# Minibinder design against ribose 5-phosphate isomerase B

The target is bacterial ribose 5-phosphate isomerase B.

Target sequence: MKIAIGSDHGGFELKEEIRDLLAGLGHQVLDLGCYSTDSVDYPVQGRAVAESVASGRCERGILICGTGIGMSIVANRIPGIRATLCHDIFTARMGREHNDSNILCMGGRVIEPGLAKEMVRIWLVTPFKGGRHSRRINMIDLVEQKDDSFEAH

Starting binder: RLTVYFNDDADDDDDYDADDADDADDRFDEDDERKLRSYYQLYQSGNASDKESDKLLYYVSRAYEASIYSGNPRYYYKIV

Backbone model:
């Protein structure tokens, strides 16, 4: 699978470990930075990965910052992206099964590298379940097409 | 390194509620537990393939999911 990966400086070390994992599993990895621990602005890398997935250049993406929260916000601004912020193997599995996640977001300061690697493994092999979940995620796309739609429930 | 903890004291039939049966086809039953234990033994022995390790993660995640529905945790895991 062709996978885009990116981080800011807070996620850099984990990104390097995940890049090695992906290569060892036989995936093609597009590393969109950052490339050192020098401070960078996370929206730059977040947008680059999200655009690579949205355009079809890569099938999936992985984004890492200190907590993963900023990366999830940035990536979800790109139409067609379903970026899921996960913190364990359960949330990684759910994001795939229920939400058709195409970008995994993780916090490099809050997730141990061993757990992060197992999260990536299950996220890569877990199929989307479709059915009622397809209908629900298609409602997300309808909101993207309709300006300022708001429904209170 | 994945470590699974089994809480056998929580195996009393407290995890079923007829009002919560909306997800009954996703229940974690005795067959699922046998598979979890079998894959975990392979993993601990160093004999698990990549596929078998992925199956272990799936069943660990299913067991965790079942514990949060019941409010009576029967399974724990830790990865370092």
């Amino acid at each position: 699978m062709k996978i885009a990966i990116g981080s800011d400086h807070g996620g850099f070390e984990l990104k390097e470990e995940i890049r090695d994992l992906l290569a060892g599993l036989g995936h093609q990895v597009l590393d969109l930075g950052c490339y050192s621990t020098d401070s960078v602005d996370y929206p730059v890398q977040g947008r680059a990965v999200a655009e690579s997935v949205a355009s079809g250049r890569c099938e999936r993406g992985i984004l890492i910052c200190g907590t993963g929260i900023g990366m999830s916000i940035v990536a979800n601004r790109i139409p067609g992206i379903r970026a899921t912020l996960c913190h364990d193997i359960f949330t990684a599995r759910m994001g795939r099964e229920h939400n058709d996640s195409n970008i995994l977001c993780m916090g490099g300061r809050v997730i141990e590298p061993g757990l992060a690697k197992e999260m990536v493994r299950i996220w890569l092999v877990t199929p989307f379940k479709g059915g009622r979940h397809s209908r629900r995620i298609n409602m997300i796309d309808l909101v993207e097409q309709k300006d300022d739609s708001f429904e209170a429930h | 390194r994945l470590t699974v903890y089994f809480n056998d004291d929580a195996d009393d039939d407290d995890d079923y509620d007829a009002d919560d049966a909306d997800d009954a086809d996703d229940r974690f039953d005795e067959d699922d537990e046998r598979k979890l234990r079998s894959y975990y033994q392979l993993y601990q022995s160093g004999n698990a393939s990549d596929k078998e390790s992925d199956k272990l993660l799936y069943y660990v995640s299913r067991a965790y999911e079942a514990s949060i529905y019941s409010g009576n945790p029967r399974y724990y895991y830790k990865i370092v």

All structures and binding outcomes here are computed predictions, and none comes from an experiment.

1. R62->K and I68->N change the binder's second helix, where R62 rests against target R93 and I68 against target F90. With both installed, the variant is predicted to bind less well than its parent, the starting design. It has no reliable placement on the target. Putting a polar amide beside F90 may be costly, but the two mutations are not separated.

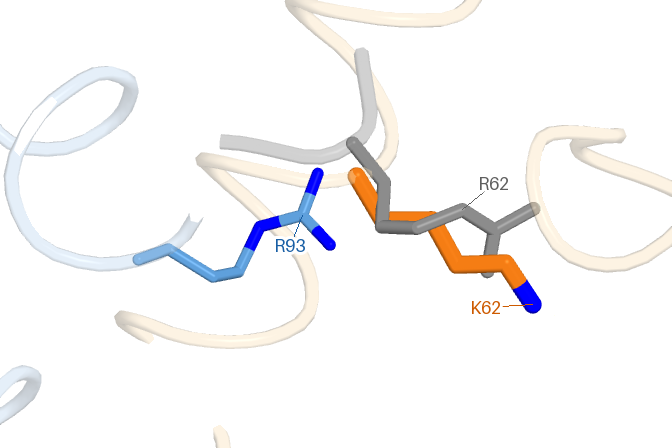
R62->K near target R93, with the old side chain gray, the new one orange and the target blue. Each close-up shows one of several predicted models, with close polar atoms joined by dashes; the text follows the consensus of the predictions, so the two can differ.

2. I79->K alters the binder's second strand, where I79 touches target I89, G114, L115 and E118. The mutation lowers predicted affinity, and the model cannot settle on a pose. Although E118 offers an opposite charge, a long, charged lysine probably suits this largely nonpolar patch poorly.

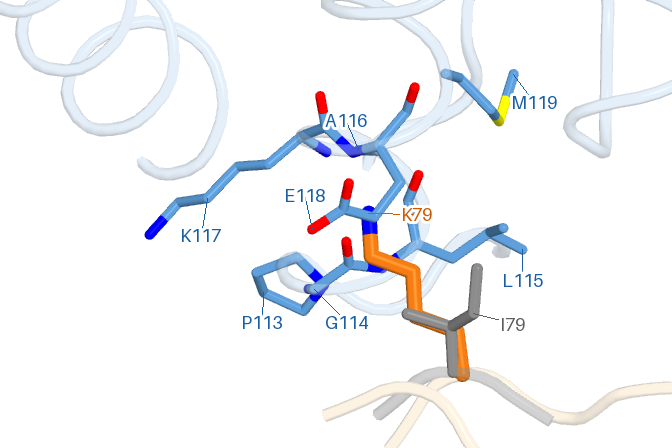
I79->K, overlaid on the parent's pose, near target G114, L115 and E118.

3. L57->A shortens a second-helix residue that lies against target E118 and I122. Judged against the parent, it greatly weakens predicted binding. No dependable pose remains, probably because a methyl group cannot fill the space that leucine occupies.

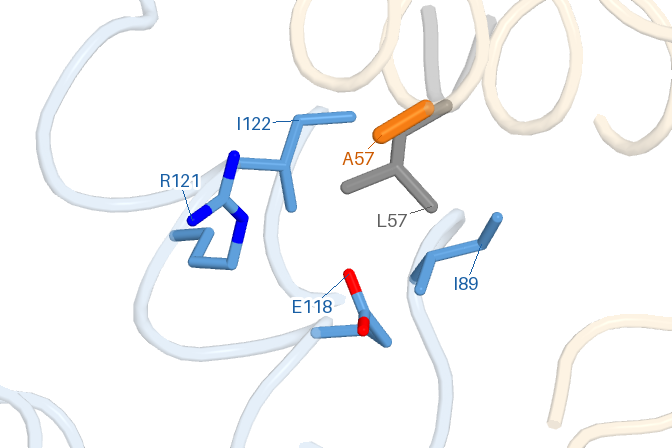
L57->A, overlaid on the parent's pose, near target I89, E118, R121 and I122.

4. Y77->D replaces a second-strand ring that rests on target I89. The variant is expected to be an inferior binder, and its position on the target is uncertain. Aspartate likely gives up nonpolar contact while bringing a negative charge near target D88.

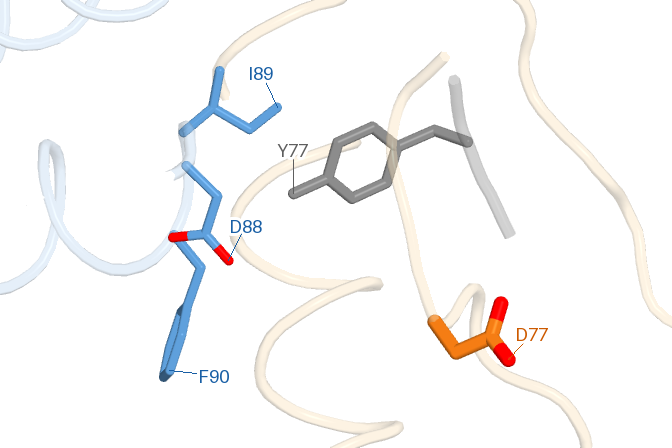
Y77->D, overlaid on the parent's pose, near target D88, I89 and F90.

5. Y58->E and S61->Y change two second-helix residues that touch target R93, with S61 also hydrogen bonding to it. Together they sharply lower predicted affinity, leaving no trustworthy pose. Losing the ring at 58 or crowding the small site at 61 could each contribute.

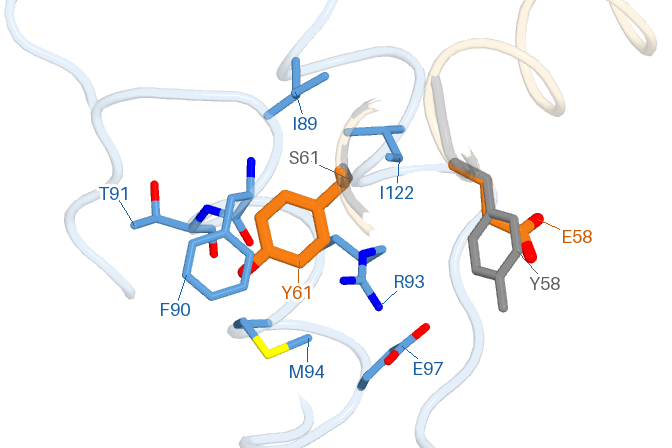
Y58->E and S61->Y, overlaid on the parent's pose, near target F90, R93, M94 and E97.

6. I79->T puts a small, branched, polar residue in place of the isoleucine touching target I89, G114, L115 and E118. Modelled binding is weaker than the parent's, and no convincing pose emerges. As with lysine, polarity seems unwelcome on this patch.

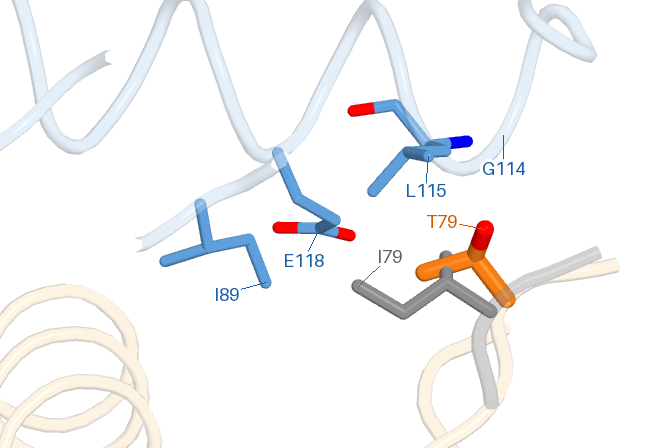
I79->T near target I89, G114, L115 and E118.

7. I79->V removes one carbon from the same side chain, at the same patch. The variant is predicted to be a superior binder and becomes the parent. V79 sits against target G114 and L115. Valine resembles threonine in shape but has no hydroxyl, suggesting that the site prefers a compact nonpolar group. The contacts alone do not explain its advantage over isoleucine.

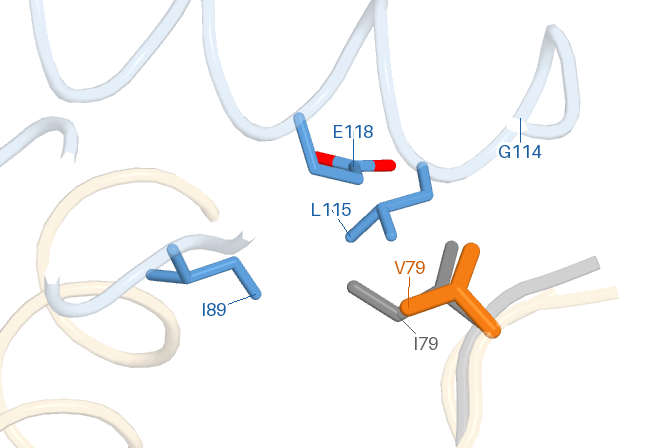
I79->V near target I89, G114, L115 and E118.

8. S53->H and E65->Q both fall in the second helix. S53 only grazes target R121, while E65 touches target F90 and forms a salt bridge with target R93. The pair raises predicted affinity greatly and is carried forward. H53 hydrogen bonds to target E118 and lies against R121, while Q65 keeps the F90 contact and hydrogen bonds to R93. Binder D23 and D25 gain salt bridges to target R132 and K129 respectively, though D25 also nears the like charge of target E97. Histidine's longer reach may help, but neither mutation can be credited alone.

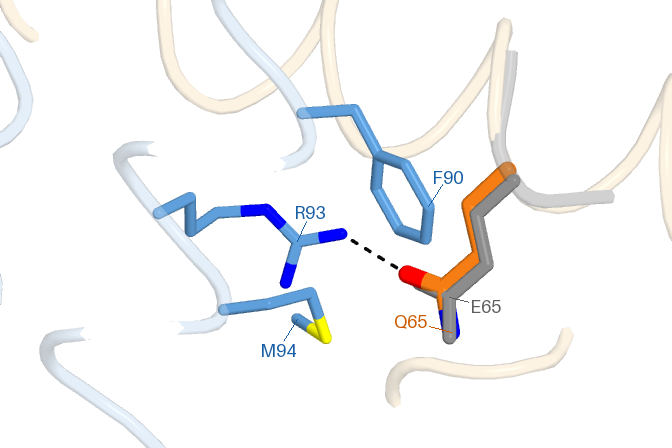
E65->Q near target F90, R93 and M94.

9. Y43->N changes a first-helix residue that brushes target E118, and L57->G removes the side chain lying against target E118, R121 and I122. Relative to the parent, predicted binding is much weaker. N43 has no stable contact and G57 only skims target I89 and I122, although binder H53 now rests on E118 and S61 on I89. The result echoes L57->A and suggests a need for bulk at 57, but Y43->N may contribute.

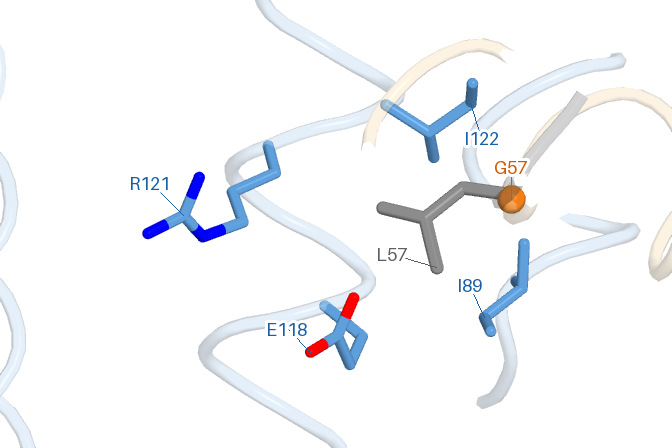
L57->G near target I89, E118, R121 and I122.

10. D50->E lengthens a second-helix acid that forms a salt bridge with target R121. The variant is predicted to be a roughly equivalent binder, so the parent stays. E50 touches target L25 instead, which suggests that the bridge is replaceable.

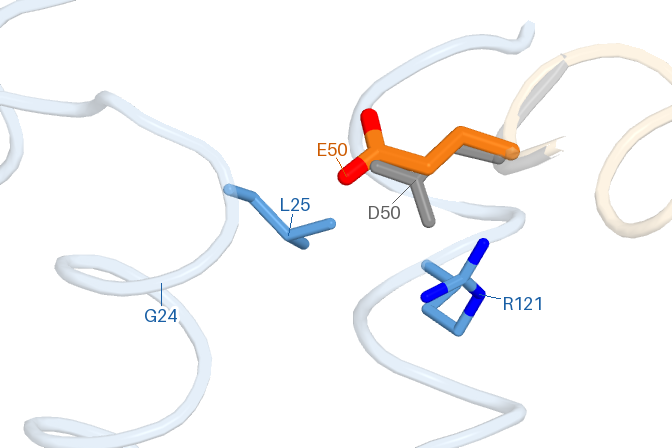
D50->E near target G24, L25 and R121.

11. D54->I replaces another second-helix acid, which pairs with target R121 and touches target V125. Predicted affinity is about unchanged, and the mutation is not kept. I54 rests on both residues and binder S61 gains contact with target I89, while the salt bridges from 54 and D50 disappear. Nonpolar contact may offset the lost charge pairing.

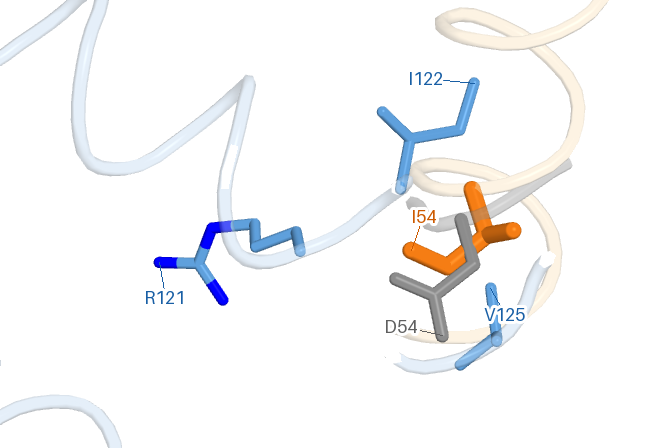
D54->I near target R121, I122 and V125.

12. H53->Y enlarges the binder ring that hydrogen bonds to target E118 and lies against target R121. Compared with the parent, it diminishes predicted binding. Y53 keeps the hydrogen bond and presses against both residues, while binder D50 loses its bridge to R121. That loss is tolerated in other variants, so the contacts do not readily explain the decline.

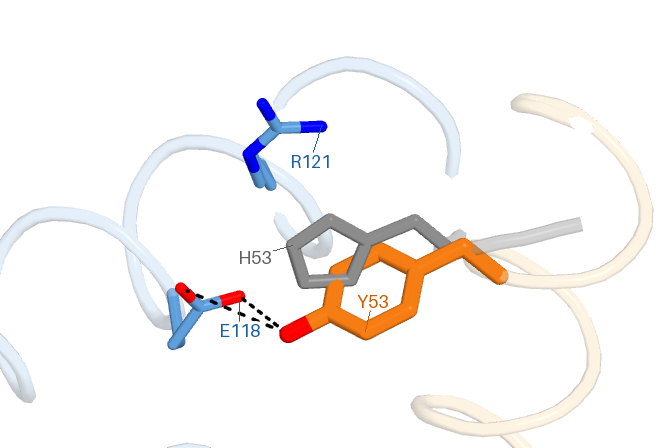
H53->Y near target E118 and R121.

13. D50->S removes the charge that pairs with target R121. The variant is expected to bind about as well as the parent, which is retained. S50 hydrogen bonds to R121, including through backbone, and binder D23 loses its bridge to target R132. Neutral hydrogen bonding can apparently stand in for the charge at 50.

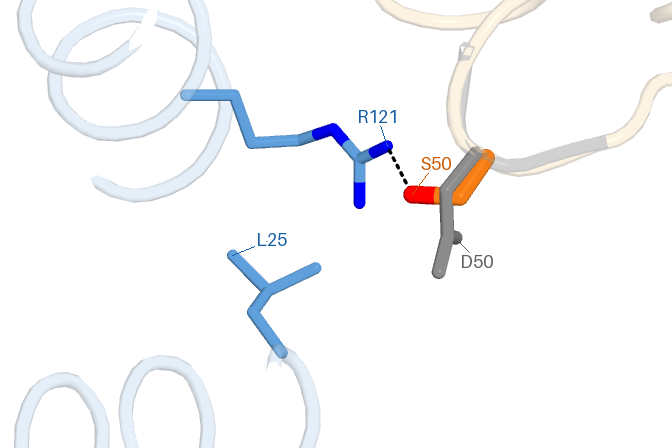
D50->S near target L25 and R121.

14. Y58->E, this time alone, replaces the ring resting on target R93. It lowers predicted affinity. E58 makes only glancing contact with target R93 and I122, and binder R62 loses its contact with R93. A broad ring seems to serve this arginine better than an opposite charge, especially with acidic target E97 nearby.

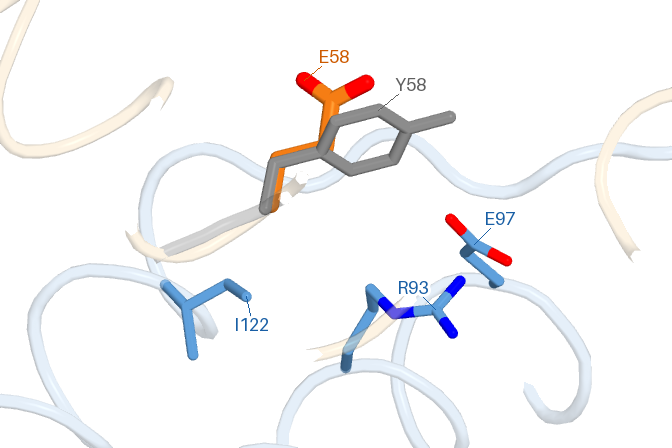
Y58->E near target R93, E97 and I122.

15. Y43->N is combined with Y77->F. Y43 brushes target E118, while Y77 rests on target I89 and hydrogen bonds to its backbone. Against the parent, the pair gives weaker predicted binding. N43 makes no lasting contact, F77 touches I89 without the hydrogen bond, and binder D54 loses its bridge to target R121. The missing hydroxyl at 77 is a plausible cause, though this variant does not isolate it.

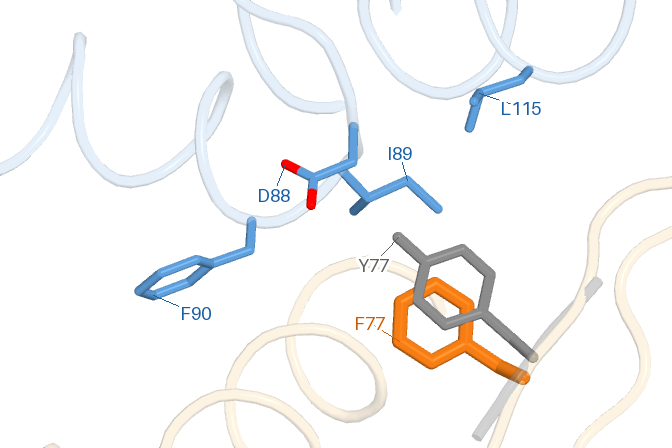
Y77->F near target D88, I89, F90 and L115.

16. D23->E extends a binder loop residue that forms a salt bridge with target R132. The modelled variant is about equivalent to the parent and is not carried forward. E23 makes the same bridge, so the loop probably accommodates either length.

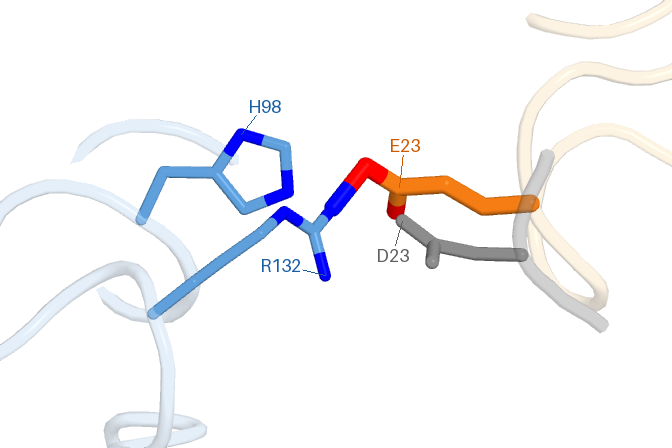
D23->E near target H98 and R132.

17. D54->V puts a small nonpolar residue in place of the acid that pairs with target R121 and touches target V125. Predicted affinity stays about level, and the parent stands. V54 touches both residues, and the bridges from 54 and binder D50 are lost. As with isoleucine, packing appears to compensate without adding anything.

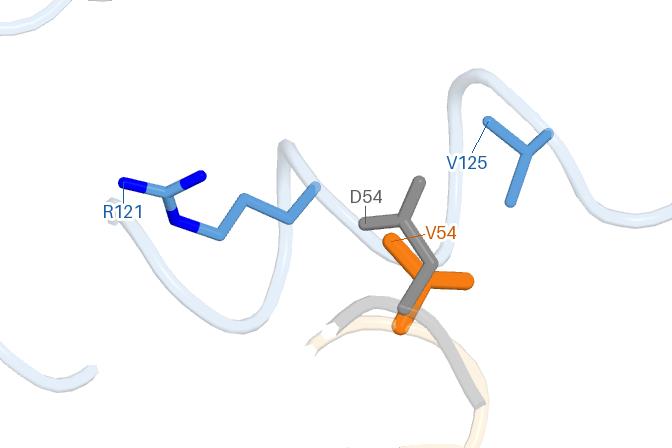
D54->V near target R121 and V125.

18. P73->D changes a binder loop residue with no stable target contact. It improves predicted binding, and the variant becomes the parent. D73 does not engage the target either, but binder Y69 now rests on target F90, while R62 leaves target R93. Replacing the rigid proline may let the neighboring helix end settle differently, though the contacts give no direct explanation.

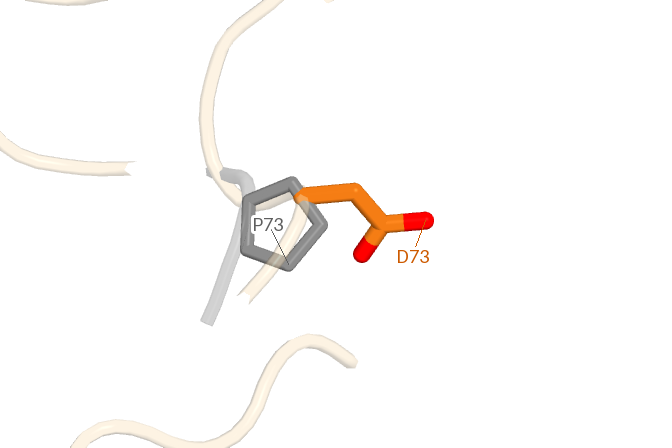
P73->D, with no target residue close enough to be drawn.

19. Y77->F, now alone, removes the hydroxyl from the tyrosine that rests on target I89 and hydrogen bonds to its backbone. The variant is predicted to be an inferior binder and is dropped. F77 scarcely reaches I89, and binder Y69 leaves target F90 as R62 returns to target R93. The hydroxyl probably holds the ring in place. Together with Y77->D, this suggests that the site needs both ring and hydrogen bond.

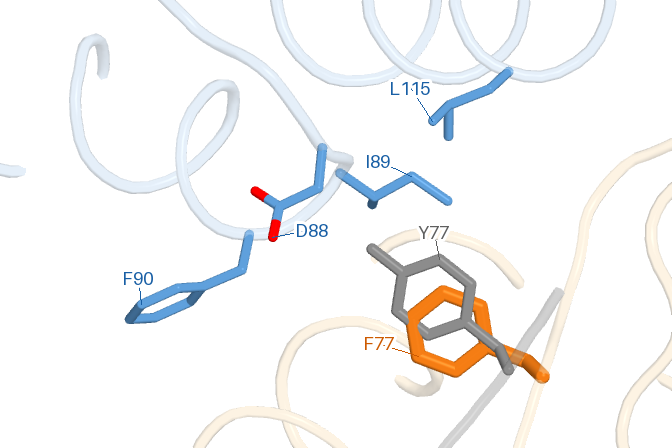
Y77->F near target D88, I89, F90 and L115.

The best design is variant 18, which carries S53->H, E65->Q, P73->D and I79->V. It is predicted to bind far better than the starting design, and its interface is modelled with confidence.

Final binder: RLTVYFNDDADDDDDYDADDADDADDRFDEDDERKLRSYYQLYQSGNASDKEHDKLLYYVSRAYQASIYSGNDRYYYKVV

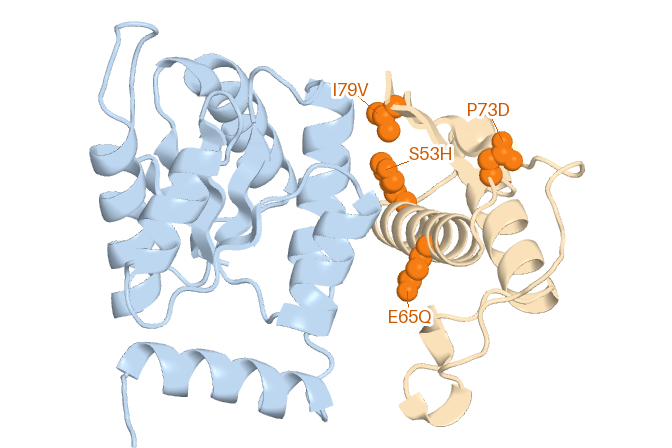
The final complex, with the target pale blue, the binder pale orange and the side chains that differ from the start as orange spheres.

The predictions favor a binder that covers the target's nonpolar patches and adds well-placed hydrogen bonds. Binder position 57 needs leucine-like bulk against target I89, E118, R121 and I122. Position 79 does best with compact, nonpolar valine against target G114 and L115, and position 77 with tyrosine, which reaches both the side chain and backbone of target I89. Target R93 is met by the ring of binder Y58 and by hydrogen bonds from S61 and Q65. Binder Y64, Q65, I68 and Y69 cover target F90. Histidine at 53, beside target E118 and R121, is favored along with glutamine at 65, and aspartate beats proline at 73, apparently indirectly.

Salt bridges look more negotiable, since binder positions 50 and 54 each accept neutral replacements and 23 accepts either acid. The predictions argue against shrinking 57, placing lysine or threonine at 79, trading the rings at 58 or 77 for acids, removing the hydroxyl at 77, and enlarging 53 to tyrosine.